Designing a minibinder for a DUF1858 domain-containing protein from Thermotogota

Target sequence: MRKVIEKIREDTTLKEIMEAHERLERALRKYGFDTCCAKMESLKDACKKKGLDVEKVLEDLNRIVEEINEEERIIREIESQFL

Starting binder sequence: SKEKFLELLEILAKKFKKLEKTDDSDERIELLYEISDILERIIDALPFDEKEATEIKAMLRAIKEENIREVYNIIAEQIKKQ

This is the structural model for those sequences.
Amino acid sequence: MRKVIEKIREDTTLKEIMEAHERLERALRKYGFDTCCAKMESLKDACKKKGLDVEKVLEDLNRIVEEINEEERIIREIESQFL
Amino acid sequence: SKEKFLELLEILAKKFKKLEKTDDSDERIELLYEISDILERIIDALPFDEKEATEIKAMLRAIKEENIREVYNIIAEQIKKQ
């Protein structure tokens, strides 16, 4: 059903991040990244263009990844019990 | 099990606490979607009758904070009965 989301790296493309989960897409849009026309761009390059610290952006995005994965783990355990 | 439901209730409570601290409307709507999605996914794992489950799911569709809080309370009460 839902895949475990892999840790985001600085070479991960905006496309990969936004397609992993809607929460990640919204986080990219909050930073002002161009998810429409420049989505093949790496996170590192997108951060450089915006003057953002890639390490801080990575920390924020990966905190979201951890939250999504933990929530999904618990929900899947609940779902498996009633199947 | 009841333990996993209680873990999930704790996660939901943290999201409600975050919602209380959040002023940005887009972030508030995102939190409400997160909470609603979790609540909707577990309704069928709880011993609600068909009428109750239908009513609860209908309340979640509008993504309104009042409705989502009420559904959380209904679900939390059901879990505690176990």
């Amino acid at each position: 059903m839902r895949k475990v989301i892999e840790k985001i790296r600085e070479d991960t493309t905006l496309k990969e991040i936004m397609e992993a989960h809607e929460r990640l897409e919204r986080a990219l849009r909050k930073y002002g990244f161009d998810t429409c026309c420049a989505k093949m761009e790496s996170l590192k390059d997108a951060c450089k263009k915006k003057g953002l610290d890639v390490e801080k952006v990575l920390e924020d995005l990966n905190r979201i990844v951890e939250e999504i994965n933990e929530e999904e783990r618990i929900i899947r355990e609940i779902e498996s019990q009633f199947l | 099990s009841k333990e996993k439901f209680l873990e999930l209730l704790e996660i939901l409570a943290k999201k409600f606490k975050k919602l209380e601290k959040t002023d940005d409307s887009d972030e508030r709507i995102e939190l409400l979607y997160e909470i609603s999605d979790i609540l909707e996914r577990i309704i069928d794992a709880l011993p609600f009758d068909e009428k109750e489950a239908t009513e609860i799911k209908a309340m979640l569709r509008a993504i309104k904070e009042e409705n989502i809080r009420e559904v959380y309370n209904i679900i939390a009460e059901q879990i505690k009965k176990q």

Every structure and binding effect described here is inferred by computation, and none has been measured.

What do lysine in place of the binder's Glu7 and glutamate in place of Leu8 do to binding? Predicted binding is about the same, so the starting design remains the current lead. In the first helix, Glu7 sits near the target's similarly charged Glu70, and Leu8 rests against target Ile74 and Ile75. Neither replacement keeps a steady contact, and the binder docks differently, so the tie says little about what the original arrangement tolerates.

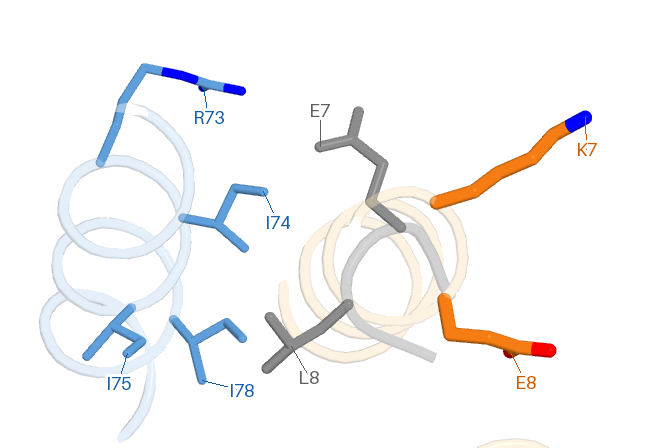
Lys7 and Glu8 near target Arg73, Ile74, Ile75 and Ile78, with old side chains gray, new ones orange and target residues blue. The close-ups each come from a single predicted structure, whose polar contacts are dashed; the discussion ignores those that don't recur across predictions.

How do glutamine in place of the binder's Lys4 and tryptophan in place of Ile38 alter recognition of the target? Predicted recognition worsens greatly. Lys4 forms a salt bridge with target Glu77, while Ile38, in the second helix, lies against target Glu71 and Ile75. The mutant cannot be placed reliably. A large indole ring may crowd the interface, but either change could be responsible.

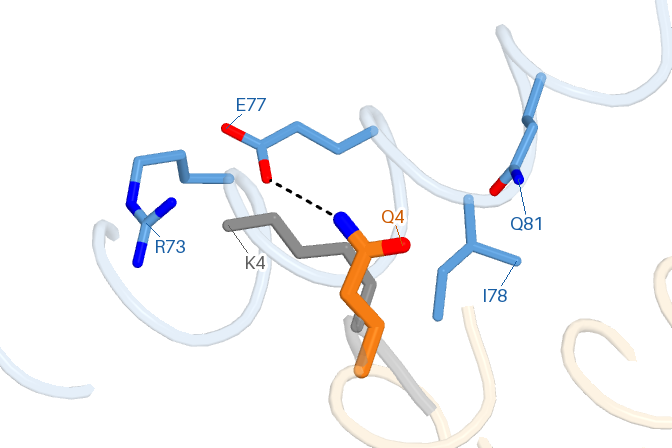
Glutamine in place of Lys4, beside target Arg73, Glu77, Ile78 and Gln81.

Would phenylalanine in place of Leu8 and asparagine in place of Arg41 make the binder better? Probably not; it is predicted to be far worse, with no dependable bound arrangement. From the second helix, Arg41 bridges to target Glu72 and Glu79 and lies across target Ile75. Short, neutral asparagine is unlikely to do the same, though the larger ring at position 8 may also matter.

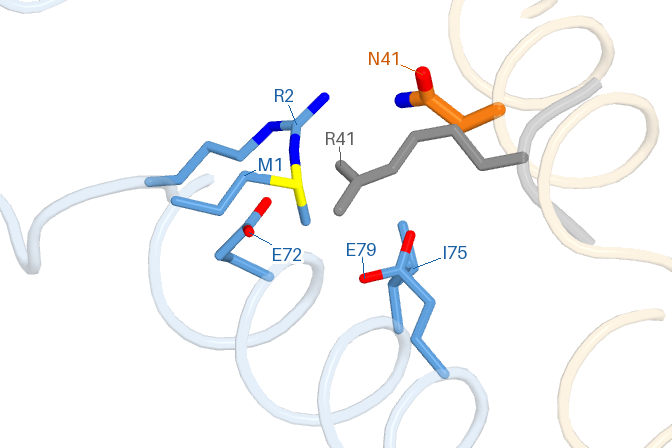
Asparagine in place of Arg41, laid onto the earlier pose near target Arg2, Glu72, Ile75 and Glu79.

What consequence do methionine in place of the binder's Tyr33 and tyrosine in place of Ala45 have for binding? Binding is predicted to strengthen, and this mutant becomes the current lead. In the loop after the second helix, Ala45 reaches only target Phe82, whereas tyrosine also meets Ile78 and Glu79. Met33 just grazes target Arg26, where Tyr33 has no lasting contact. Fuller cover of a largely hydrophobic patch is a plausible reason, although the two changes are not separated.

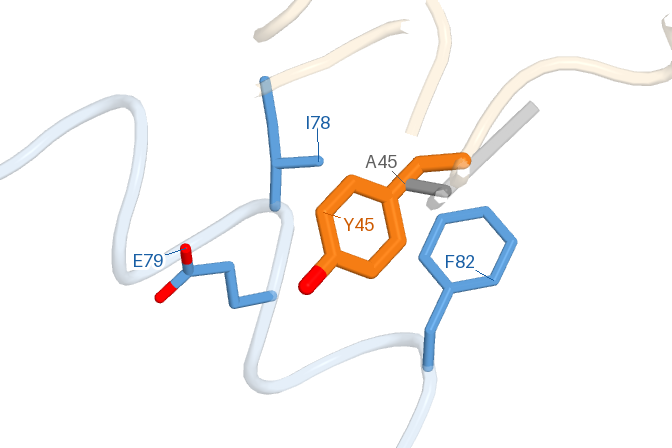
Tyrosine in place of Ala45, with target Ile78, Glu79 and Phe82.

How does tyrosine in place of Glu34 alter the way the binder recognises the target? Modelled recognition worsens sharply. Glu34, in the second helix, forms a salt bridge with target Arg23. Tyrosine still touches that arginine and adds packing and a hydrogen bond with target Glu71, while binder Lys15 gains a bridge to target Glu67. These additions apparently cannot offset the ring's bulk or the lost charge pairing.

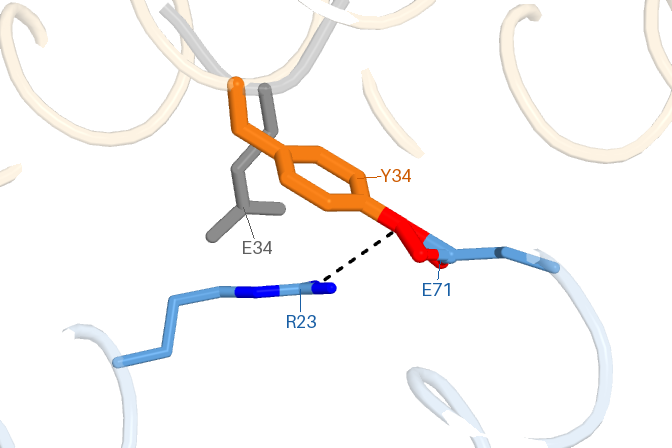
Tyrosine in place of Glu34, with target Arg23 and Glu71.

Would phenylalanine in place of Tyr45 improve the binder? Probably not; the prediction is essentially unchanged, and tyrosine stays. Phenylalanine covers the same target residues, Ile78, Glu79 and Phe82, while binder Lys4 and Glu7 pick up contact with target Ile74. Since only a hydroxyl is removed, the ring seems to be the useful part of this side chain.

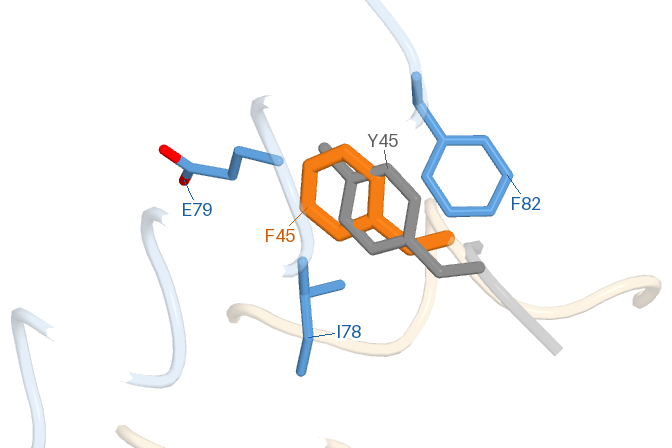
Phenylalanine in place of Tyr45, with target Ile78, Glu79 and Phe82.

What happens to binding with threonine in place of the binder's Ser1 and methionine in place of Lys4? It is predicted to weaken. The first residue keeps its backbone hydrogen bond to target Gln81. Methionine, like lysine, leans on target Glu77 and Ile78, but it gives up both the bridge to Glu77 and a like-charge encounter with target Arg73. These mixed effects do not settle which change is costly.

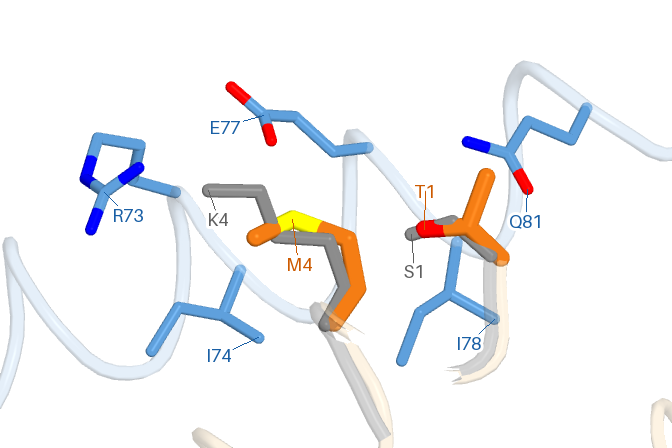
The new Thr1 and Met4, near target Arg73, Ile74, Glu77, Ile78 and Gln81.

How does recognition respond to tyrosine in place of the binder's Ile38 and asparagine in place of Arg41? It is predicted to deteriorate badly, and no trustworthy complex emerges. In the current lead, Ile38 touches target Glu71, and Arg41 pairs with target Glu72 and Glu79. Added bulk at one position and lost charge at the next turn of the helix could each disturb this region.

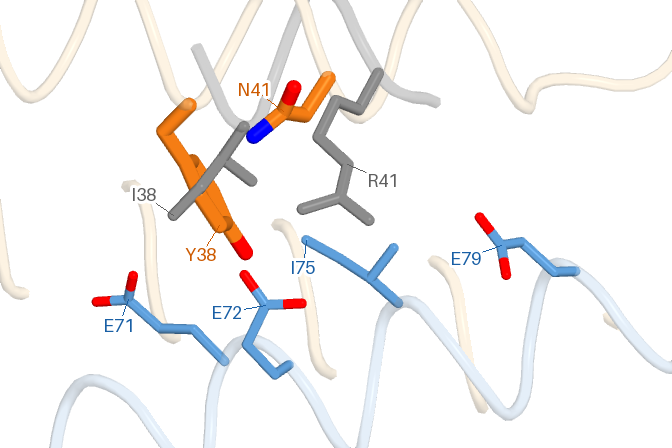
The new Tyr38 and Asn41, with target Glu71, Glu72, Ile75 and Glu79.

Would aspartate in place of Glu7 and threonine in place of Arg41 make a better binder? Probably not; the computed result is worse. Glu7 only brushes target Arg73 and Ile74, and aspartate holds no contact. Threonine loses arginine's salt bridges and its packing against target Ile75. The binder shifts, and its Ile11 leaves target Glu70. Arg41 has more to lose, making it the likelier cause.

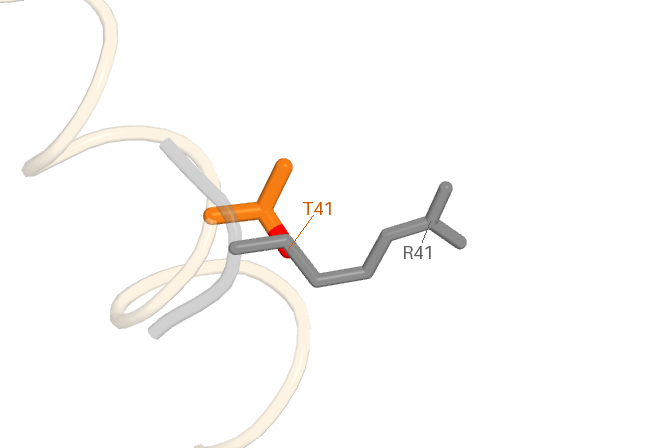
Threonine in place of Arg41, with the old binder laid onto the new pose and no target residue near enough to draw.

What do leucine in place of the binder's Phe5 and aspartate in place of Glu34 mean for binding? Predicted binding becomes weaker. Leucine keeps the first helix's contact with target Ile78, and aspartate keeps the bridge to target Arg23 while adding one to Arg26. The contacts do not explain the decline, though leucine may cover Ile78 less well than a ring does.

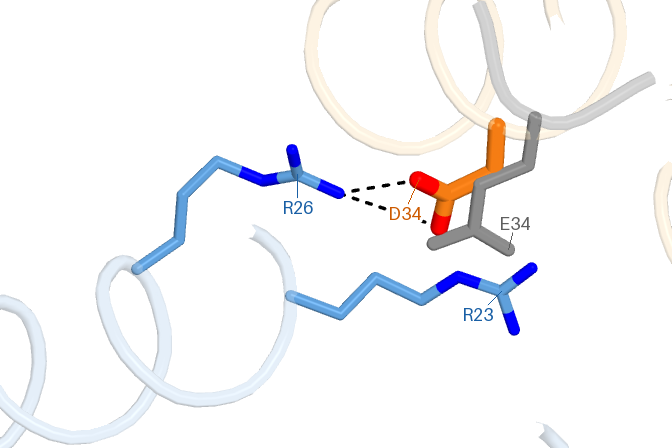
Aspartate in place of Glu34, with target Arg23 and Arg26.

How does tyrosine in place of the binder's Arg41 affect recognition? Predicted recognition is far worse, and the mutant finds no convincing position on the target. Here the change at 41 stands alone, so the loss can be assigned to it. Tyrosine offers a surface for packing against target Ile75 but no positive charge for Glu72 and Glu79, which suggests that this site needs arginine's combination of reach and charge.

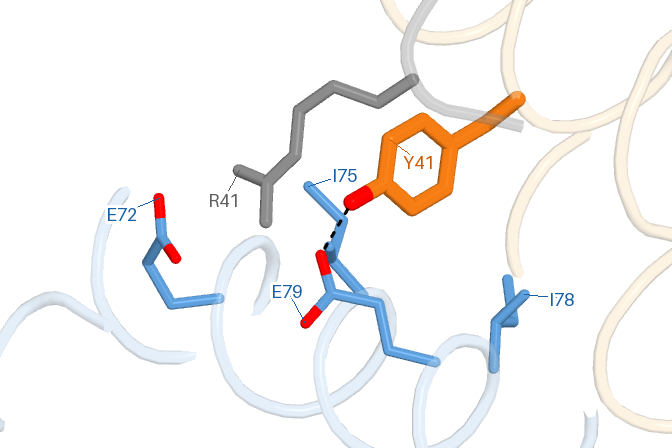
Tyrosine in place of Arg41, with target Glu72, Ile75, Ile78 and Glu79.

Would glutamine in place of Ser1 help the binder? Probably not; it looks much the same in the model, and serine is retained. At the tip of the chain, a backbone hydrogen bond to target Gln81 gives way to packing against the same residue, while binder Ile11 loses touch with target Glu70. That hydrogen bond appears replaceable.

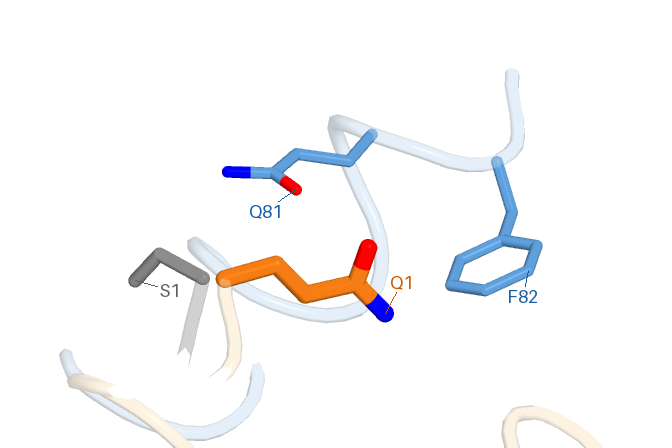
Glutamine in place of Ser1, near target Gln81 and Phe82.

What follows for binding from glutamate in place of the binder's Lys4 and tryptophan in place of Glu34? Binding is expected to weaken. The salt bridges to target Glu77 and Arg23 disappear, neither new residue makes a lasting contact, and the binder adopts a different orientation. Glutamate may be repelled by Glu77, and tryptophan may fit poorly beside Arg23, but their shares are unknown.

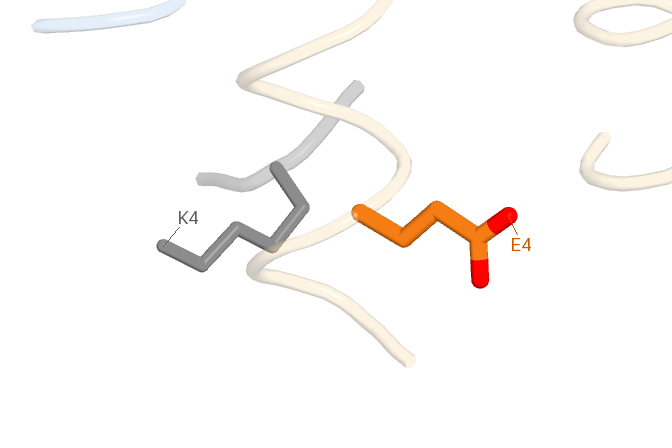
Glutamate in place of Lys4, with the old binder laid onto the new pose and no target residue near enough to draw.

How does proline in place of Lys4 alter the binder's recognition of the target? Predicted recognition improves, and the mutant becomes the current lead. Proline stays against target Glu77 and Ile78, shedding the bridge to Glu77 and the like charge near target Arg73. Binder Glu7 and Leu8 gain contact with target Ile74 and Ile78 respectively, although Glu7 nears the negative Glu77 and binder Arg41 loses its bridge to target Glu79. Proline is often comfortable in a helix's first turn, and its compact ring may seat this end better. Removing the charge seems an incomplete explanation, since the mutants carrying glutamine or methionine do that too.

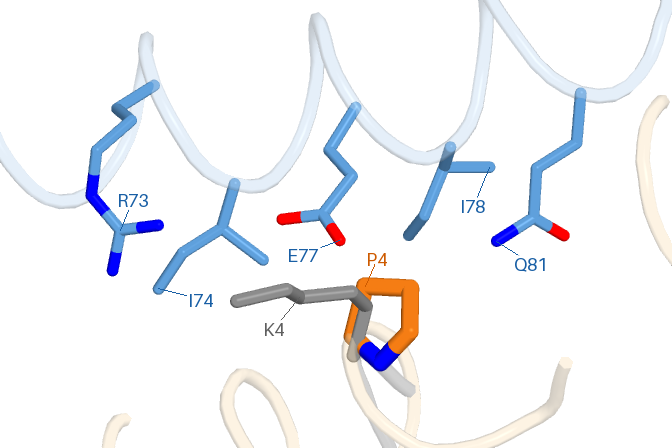
Proline in place of Lys4, with target Arg73, Ile74, Glu77, Ile78 and Gln81.

Would aspartate in place of Glu30 and threonine in place of Glu34 make the binder better? Probably, yes; the prediction improves, and both changes join the current lead. In the second helix, Glu30 touches target Arg26 but pairs with target Lys30, whereas Asp30 pairs with Arg26 itself. Thr34 gives up the bridge to target Arg23 while staying against it, and hydrogen bonds to Arg26. It also removes a negative charge near target Glu67 and Glu71. Binder Lys15 gains a bridge to Glu67, and Arg41 recovers its bridge to target Glu79. Together, the shorter side chains seem to suit this patch of mixed charges.

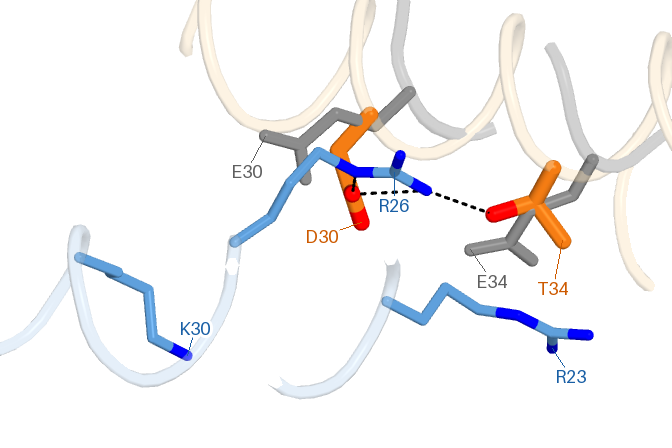
The new Asp30 and Thr34, with target Arg23, Arg26 and Lys30.

What effect do asparagine in place of the binder's Ser1 and methionine in place of its Gln78 have on binding? Computed binding becomes much weaker. Asn1 retains the backbone hydrogen bond to target Gln81, and position 78, in the fourth helix, has no steady target contact before or after. Elsewhere, binder Lys15 and Ile38 let go of target Glu67 and Glu71 respectively, while binder Ile42 meets target Ile75. The effect may be indirect, as the changed residues' own contacts do not account for it.

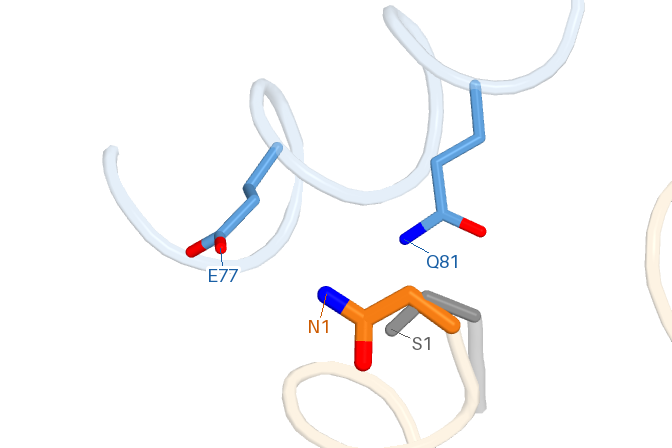
Asparagine in place of Ser1, near target Glu77 and Gln81.

How is recognition altered by tyrosine in place of the binder's Ile56? It is predicted to worsen greatly. Neither residue at this third-helix position engages the target. Yet binder Phe5, Lys15 and Ile38 lose their respective contacts with target Ile78, Glu67 and Glu71, while binder Leu8 and Ile42 gain others. Perhaps the larger ring disturbs the binder's own packing and moves the helices that face the target.

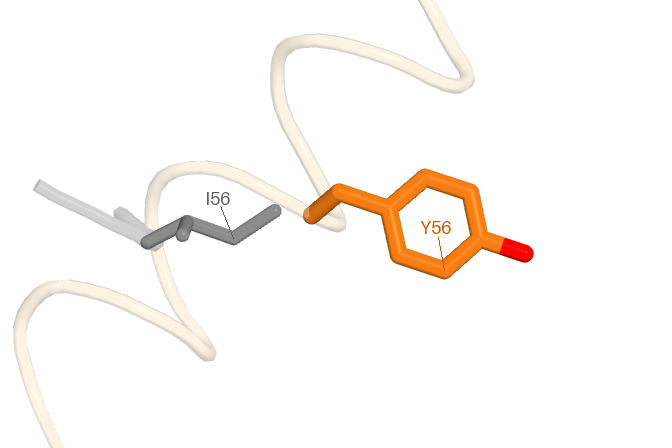
Tyrosine in place of Ile56, with the old binder laid onto the new pose and no target residue near enough to draw.

Would tyrosine in place of Glu7 and phenylalanine in place of Thr34 improve the binder? Probably not; the model rates it far worse. Glu7, which now bridges to target Arg73, trades that pairing for tyrosine's hydrogen bond to target Glu70. Phe34 lies against target Arg23 and Glu71 but loses the hydrogen bond to Arg26, and binder Lys15 loses its bridge to Glu71. Either change may contribute, though every mutant with a ring at 34 fares poorly.

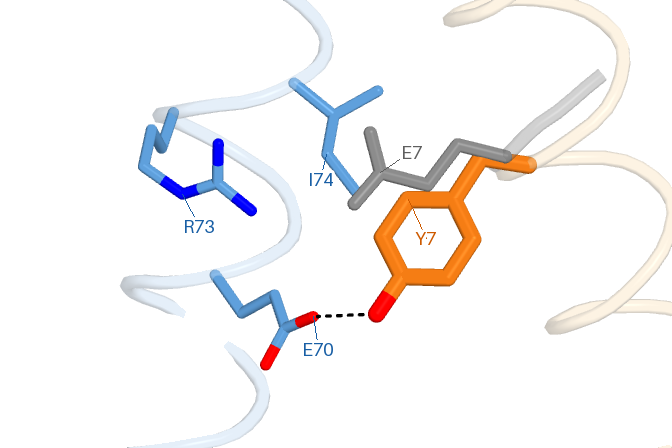
Tyrosine in place of Glu7, with target Glu70, Arg73 and Ile74.

What becomes of binding with arginine in place of the binder's Leu8 and aspartate in place of Ile42? It is predicted to weaken. Arginine preserves leucine's contacts with target Ile74 and Ile75 and adds a hydrogen bond to the backbone of target Glu71. In the second helix, Ile42 skims target Ile78, whereas aspartate skims Ile75. Binder Tyr45 gains a hydrogen bond to target Glu79 as Arg41 loses its bridge there. Placing charges beside hydrophobic isoleucines plausibly costs more than the new bonds return.

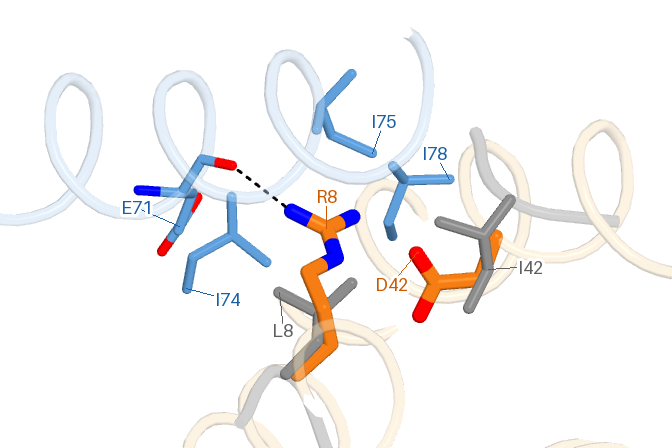
The new Arg8 and Asp42, with target Glu71, Ile74, Ile75 and Ile78.

The best design overall carries Pro4, Asp30, Met33, Thr34 and Tyr45. It is predicted to be far better than the start, and its interface is modelled with confidence.

Final binder sequence: SKEPFLELLEILAKKFKKLEKTDDSDERIDLLMTISDILERIIDYLPFDEKEATEIKAMLRAIKEENIREVYNIIAEQIKKQ

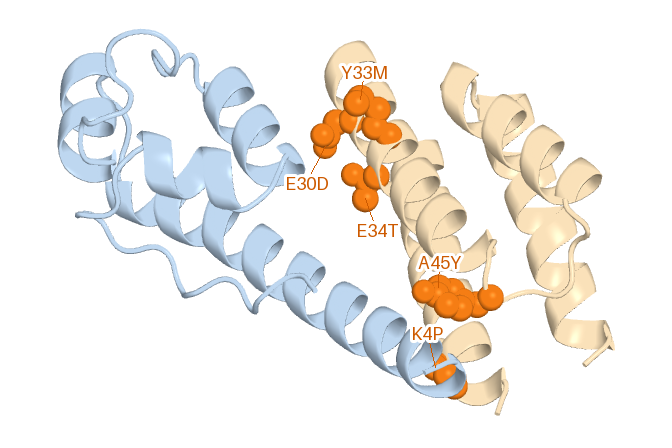
The final complex, with the target pale blue, the binder pale orange and side chains that differ from the start as orange spheres.

For this target, the predictions favour hydrophobic cover along its Ile74, Ile75, Ile78 and Phe82. The binder supplies that with a compact proline at 4, nonpolar Phe5 and Leu8, and an aromatic ring at 45, where tyrosine and phenylalanine serve about equally. They also favour keeping the long, positive Arg41 between target Glu72 and Glu79, since every mutant lacking it does worse. Around target Arg23 and Arg26, the preferred combination is a short acid at binder position 30 and a small, neutral polar residue at 34, with Met33 alongside and Lys15 pairing with target Glu67 and Glu71.

The predictions count most clearly against replacing the binder's Arg41, putting aromatic rings at 34, or putting tyrosine at 56, even though that position lies away from the interface. On the less certain evidence of paired changes, they also favour keeping bulky rings out of position 38 and avoiding charges at 8 and 42 together.